# Design review: a minibinder against a DinB-like domain

The target, a DinB-like domain-containing protein from an unclassified Armatimonadota, presents a largely helical surface rich in aromatic residues and methionines, with loops at one end. A 75-residue minibinder covers this surface with its first and third helices.

Target sequence: MNTFDDAVREWVSGAMSCYISDLSALTHEQLAASPAGHGRAAYDYSYEVAVVNDRIAQRMSGIEPEPWPFEGWMVCPDEYRDPEKISARVADSLEKILAAWDGLSAEDRMKPIETQNGTQYPVGMMHFASMHTMYHGGQLNLVQAMAGDLEVHWS

Starting binder sequence: SIFEFLVEEVLRFLIALAEEVPDEESREEGLEIIERFQEDIAEAESEQEAFRVMFRYIRDMGYVVELDRIRRGER

The two are predicted to dock like this:
């Protein structure tokens, strides 16, 4: 039936699985560090990935999320500043977005949803979840690269 | 088409990210990513290949944007 719908679902799952795999390879110290003192800590943008996915799942389910609660970069709460807990938090957000997607008919997946941010489509929401996750995946890859080069001066 | 929509959304996303890069040299790296994305996506032979191309260049952009932030902070 919808091999395209299956592909969209698979790519969200794939993007998140790649992210979780890379995330799980890092230590608490690596996740907590601001790269070179100036970048975002991986705990923070990983928590952001999870929150964004939760909000996408809510919108696909017909629920408008509460206003974005941060005035700057999202900061990972203390509760999730543990390697296993942050990975589980991201994985939980994937389960929620897939459940919301699976709860839509093929017809409804292509219909617009009115949100505070304008008209959005479930297929577009899933696509954004993939894009947003992979964007932060690039940041995570930089942390991994720096871990291999920690003894090398950056300038 | 829906597929064309998804590709265009990636392009818009990449452009928005590159435009927010303050350092001119780093922004130029971002623009090169966009150019190569357009070349590779035009040559993709399947939806699976196209998604792989989209993911690769989005990751590359995320890497460059973060590297720009680090470079500026270290100066």

All structures and binding changes here come from a computational model that assesses predicted interfaces; none is measured.

In the starting design, binder helix 1 lies across target F4, H127, M131 and Y135. Helix 3 runs from target W11, past M134 and L142, to the loop spanning P35 to R40. Each variant is built on the running best, which at first is the starting design.

## Helix 1 and the ends of helix 3

The first variant puts Q48R and I70M on the binder, and predicted affinity decreases relative to the running best. Binder Q48 only grazes target W11, and arginine finds no lasting partner there. At position 70, methionine keeps the contacts with target P35 and L142 and also reaches M146, but neighbouring binder R69 loses target W73. The longer reach may disturb the fit at this end, though either substitution could be responsible. Neither is kept.

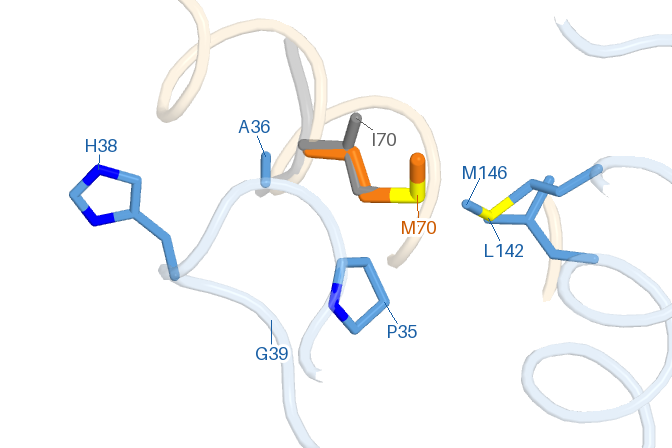
Binder I70M near target P35, L142 and M146, with the old side chain in gray, the new one in orange and target residues in blue. Dashes in these pictures mark polar contacts in a single prediction; the text goes by what most predictions agree on, which may be fewer bonds.

For the E9I and V10I variant, we'd expect binding to be far weaker than the running best's. Binder E9 originally rests against target H127, and V10 against M131. The variant cannot be placed reliably on the target, so its contacts are unknown. Crowding at position 10 and the loss of a polar, helix-friendly residue at position 9 are both plausible causes. The starting design stays.

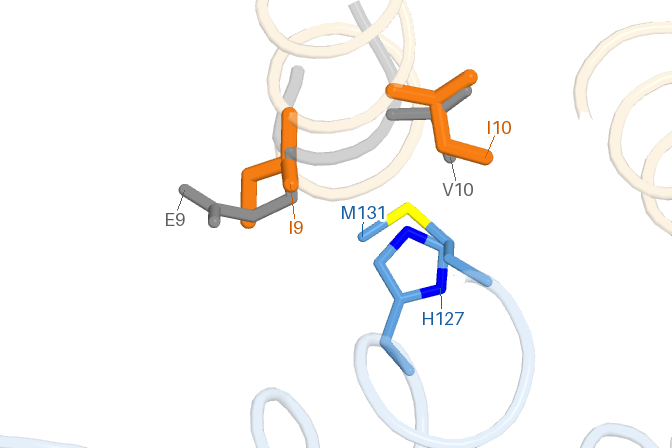
Binder E9I and V10I beside target H127 and M131.

Modelled binding after E9D and E74L is far worse than that of the running best. Aspartate stays against target H127 and forms a hydrogen bond to it, while leucine settles on target H38, which E74 only brushes. Elsewhere, the backbone hydrogen bond from binder L6 to H127 disappears, as does the contact between binder R69 and target W73. These losses may outweigh the local gains, and the pair is dropped.

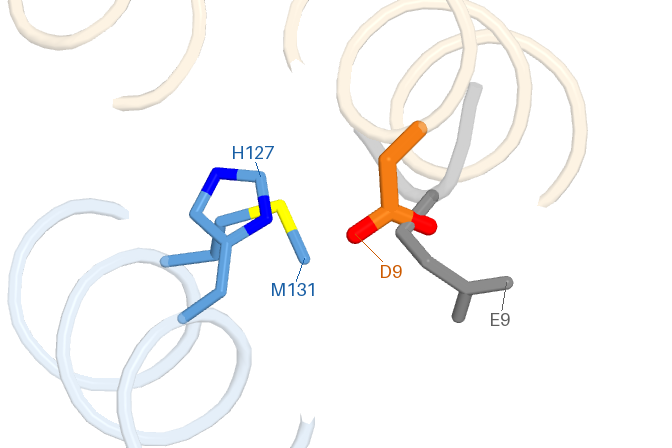
Binder E9D with target H127 and M131.

With L6F introduced, the predicted affinity of the binder for the target falls sharply. Leucine touches target F4 and H127, and its backbone hydrogen-bonds to H127. Phenylalanine keeps the H127 contact but trades F4 for V123 and loses the bond. The larger, rigid ring probably changes how helix 1 seats, so L6 is retained.

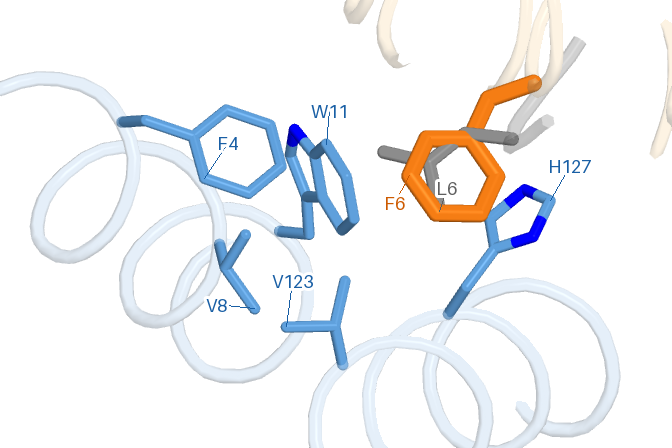
Binder L6F among target F4, W11, V123 and H127.

## The middle of helix 3

The next variant carries Y63F and E66D, and computed affinity drops far below that of the running best. Binder Y63 lies against target G138, N141 and L142. Binder E66 contacts G39, Q139 and L142, with hydrogen bonds to Q139 and the backbone of R40. No dependable bound arrangement emerges for the variant. Aspartate may be too short to bridge the target's loop and helix, but removal of the tyrosine hydroxyl could also matter. Neither substitution goes forward.

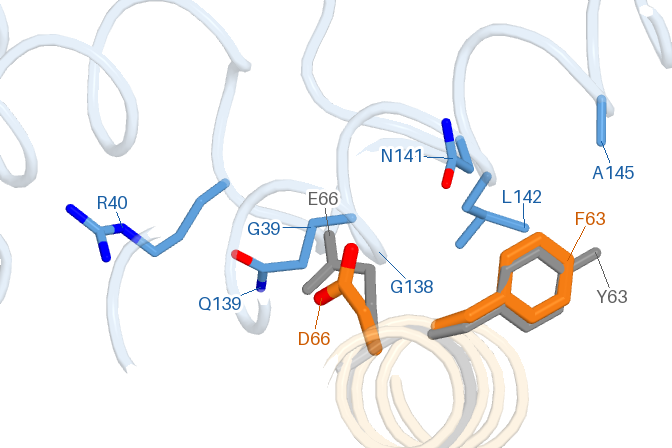
Binder Y63F and E66D near target G39, R40, Q139, N141 and L142.

For the R59A variant, we'd expect binding to be stronger than the running best's. Arginine lies along target M134 and G138 and hydrogen-bonds to N141. Alanine instead touches target W154, and binder Y63 loses its contact with G138. The contacts alone do not explain the gain. One possibility is that confining and partly burying a long, charged side chain costs more than its hydrogen bond returns, whereas alanine fits easily and favors a helix. R59A joins the running best.

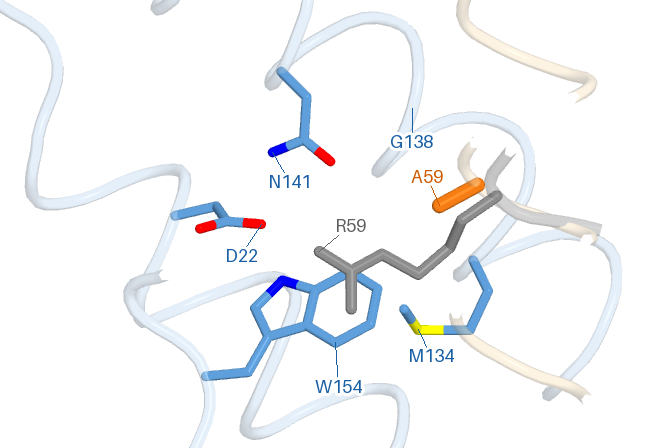
Binder R59A with target M134, G138, N141 and W154.

Predicted binding after G62K and E66F is far worse than that of the running best. Binder G62 sits just within reach of target Y135, G138 and Q139, where there may be little room for lysine. A phenylalanine side chain cannot supply the hydrogen bonds that E66 makes. The variant has no trustworthy placement and the two effects cannot be separated here, so both substitutions are set aside.

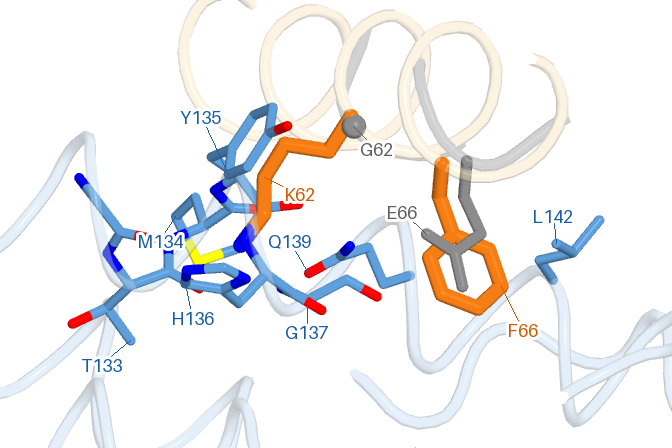
Binder G62K and E66F, laid onto the earlier design's pose, near target M134, Y135, Q139 and L142.

## Around target W11 and H127

With E47I introduced, modelled affinity holds about steady. Binder E47 skims target W11, and isoleucine is similarly peripheral, near F4 and A7. Nearby contacts shift: binder M54 meets target W11, while binder F55 gains G14 and C18 and gives up S130. The rearrangement seems to bring no net benefit, and E47 stays.

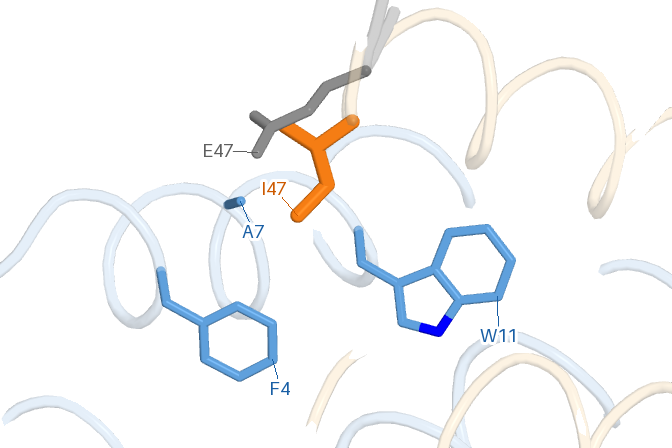
Binder E47I near target F4, A7 and W11.

The F5W variant roughly matches the running best in predicted affinity. Binder F5 makes only glancing contact with target G124, and tryptophan extends toward V123 and H127 without settling against them. A larger ring apparently adds little at this edge of the interface. It is not adopted.

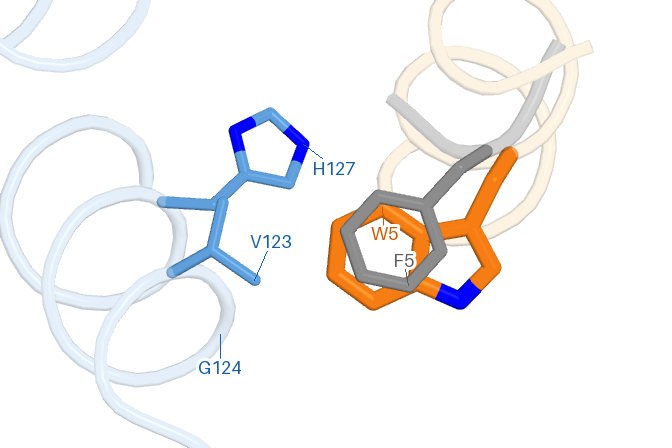
Binder F5W beside target V123, G124 and H127.

For the F51L variant, we'd expect weaker binding than the running best's. Both side chains contact target W11, and the variant also picks up a contact between binder L67 and target L142, so no lost partner accounts for the decline. Phenylalanine probably offers the tryptophan a broader, aromatic surface that leucine cannot match. F51 remains.

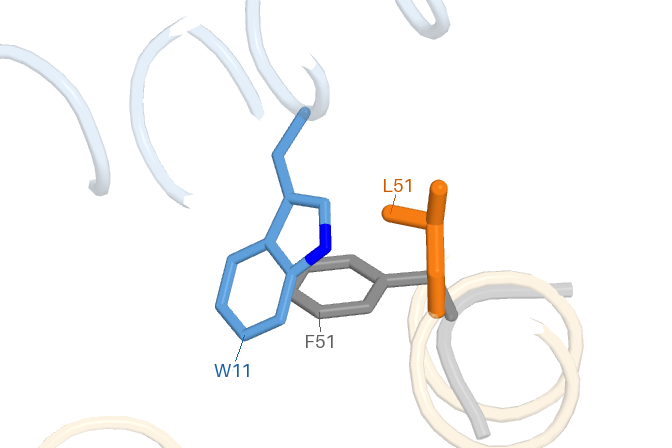
Binder F51L against target W11.

## The R40 loop and the central helical face

Computed binding after E66F alone is far worse than that of the running best. Glutamate's hydrogen bonds to target Q139 and the R40 backbone are no longer possible, and the binder finds no reliable position. E66F is therefore enough to cause a large predicted loss without G62K. The likely reason is that a bulky, nonpolar ring suits this polar site poorly. The running best is unchanged.

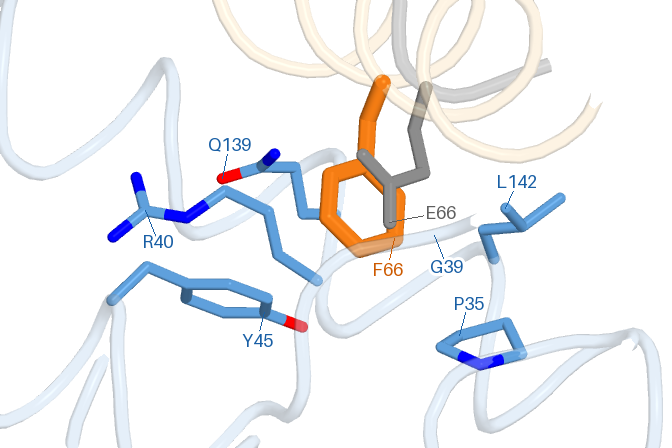
Binder E66F, laid onto the earlier design's pose, among target G39, R40, Y45, Q139 and L142.

With F55M and E66Q introduced, predicted affinity rises. Methionine keeps target W11, S130 and M134 but leaves A15. Glutamine preserves the hydrogen bond to the target R40 backbone and now also rests against that residue. It loses the hydrogen bond to target Q139, which bonds instead to the backbone of binder G62.

Glutamine offers glutamate's reach without a charge to bury, and flexible methionine may adapt better to the helical face. Either could explain the improvement, and both enter the running best.

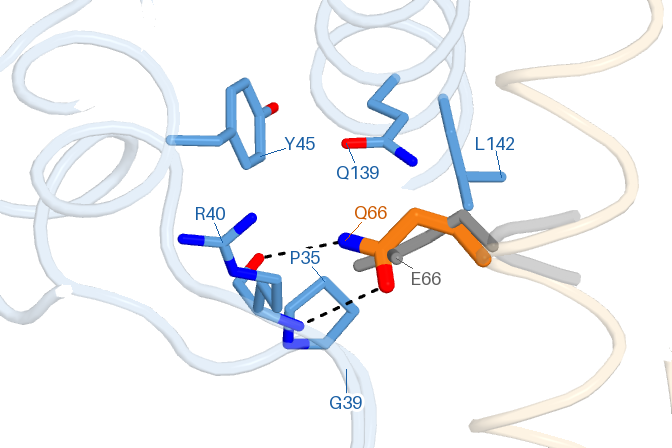
Binder E66Q with target G39, R40, Q139 and L142.

The V10A variant increases modelled affinity relative to the running best. Valine presses against target M131, whereas alanine only brushes it and H127. Binder L6 loses target F4, but helix 3 gains contacts: binder E47 with target W11, F51 with S130, and M54 with H127. A smaller residue on helix 1 may let helix 3 settle closer, which would also fit the poor prediction for the pair containing V10I. V10A is carried forward.

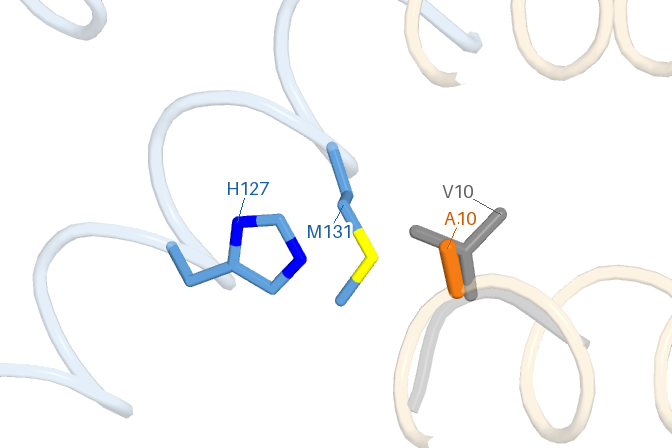
Binder V10A beside target H127 and M131.

For the M55T and R69Q variant, we'd expect binding to be far weaker than the running best's. Binder M55 by now lies against target S130, M131 and M134, and R69 against G39, R40 and W73. The variant's placement is too uncertain to read contacts from. Threonine is short and less suited to a helix, while glutamine lacks arginine's length and charge, so either patch could suffer. Both substitutions are discarded.

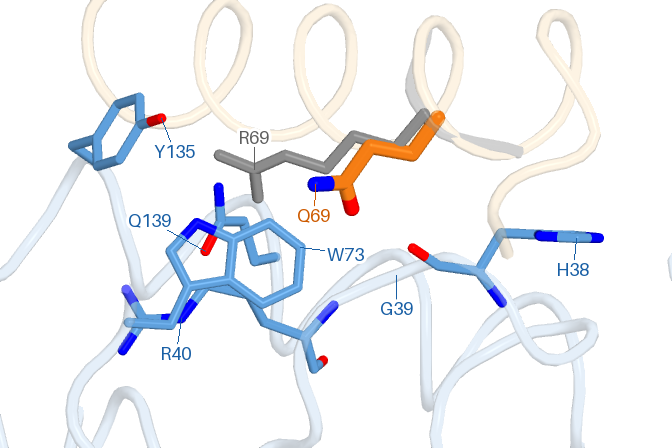
Binder R69Q, laid onto the earlier design's pose, near target G39, R40 and W73.

After F3L and A59R, predicted binding is worse than that of the running best. Binder F3 contacts target F4 and W11, while leucine scarcely reaches F4. Binder A59 now sits against target M134, and the restored arginine hovers near M134, G138 and N141 without its original hydrogen bond. Binder Y63 regains target G138, but G62 loses its bond to Q139, and Q66 draws away from G39 and R40. This agrees with the earlier preference for alanine at 59, although F3L may share the cost. Neither is kept.

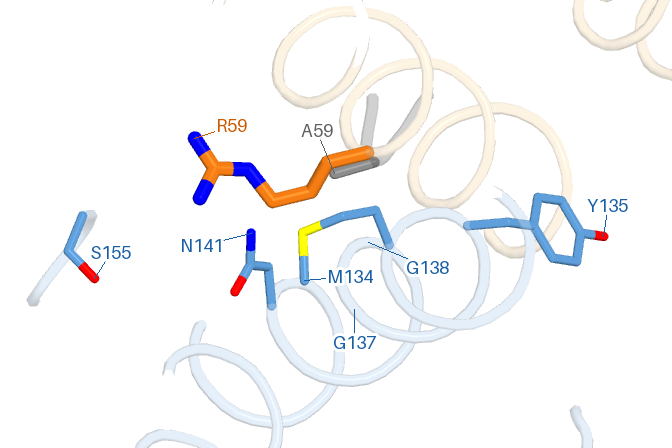
Binder A59R near target M134, G138, N141 and S155.

With M55F and I70T introduced, computed affinity falls steeply. Phenylalanine recovers target W11 and A15 and leaves M131, while threonine loosens the hold that I70 has on target P35 and A36. Binder Y63 gains target A145, but binder F3 and E47 lose W11, and F51 loses S130. The ring may displace its neighbours, and threonine may be too small and polar for the loop contact. Their effects are not separated, and the running best stands.

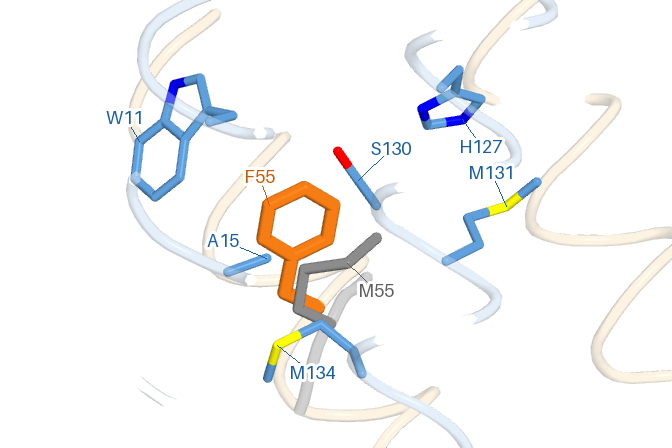
Binder M55F among target W11, A15, S130, M131 and M134.

## The whole interface

The best design overall carries V10A, F55M, R59A and E66Q. It is predicted to bind far better than the starting design, and its interface is modelled with confidence.

Final binder sequence: SIFEFLVEEALRFLIALAEEVPDEESREEGLEIIERFQEDIAEAESEQEAFRVMMRYIADMGYVVQLDRIRRGER

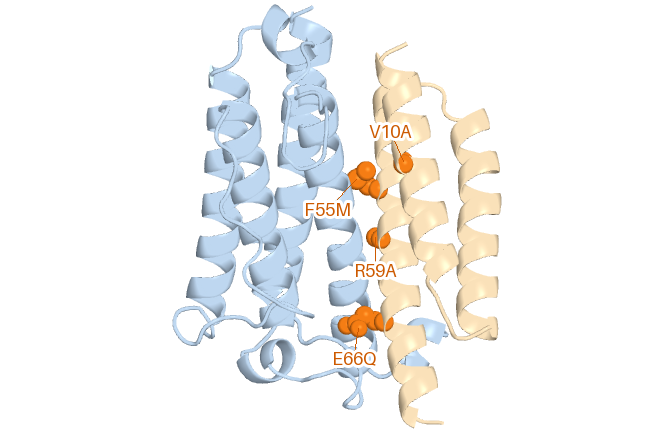
The final complex, with the target in pale blue, the binder in pale orange and the side chains that differ from the start as orange spheres.

The predictions favor a hydrophobic binder face over the target's helices. Binder F3 and F51 meet target W11, with phenylalanine preferred to leucine at 51. Leucine is preferred to phenylalanine at 6, where the backbone bonds to target H127. Binder M55 and I58 cover target M131 and M134, while F13, L17, I58 and V65 surround Y135, although these last four positions are untested.

At the loop end, the predictions favor a polar side chain of glutamine's or glutamate's length at binder position 66, able to reach the target R40 backbone. G62, R69 and I70 are worth retaining, though the evidence for each comes only from paired substitutions. Alanine is favored at 10 and 59, even in place of side chains that make direct contacts, while the substitutions at 5 and 47 make little difference. The choices to avoid are a ring at 6 or 66, added bulk at 10 and arginine at 59, and any new contact should be weighed against what it displaces elsewhere.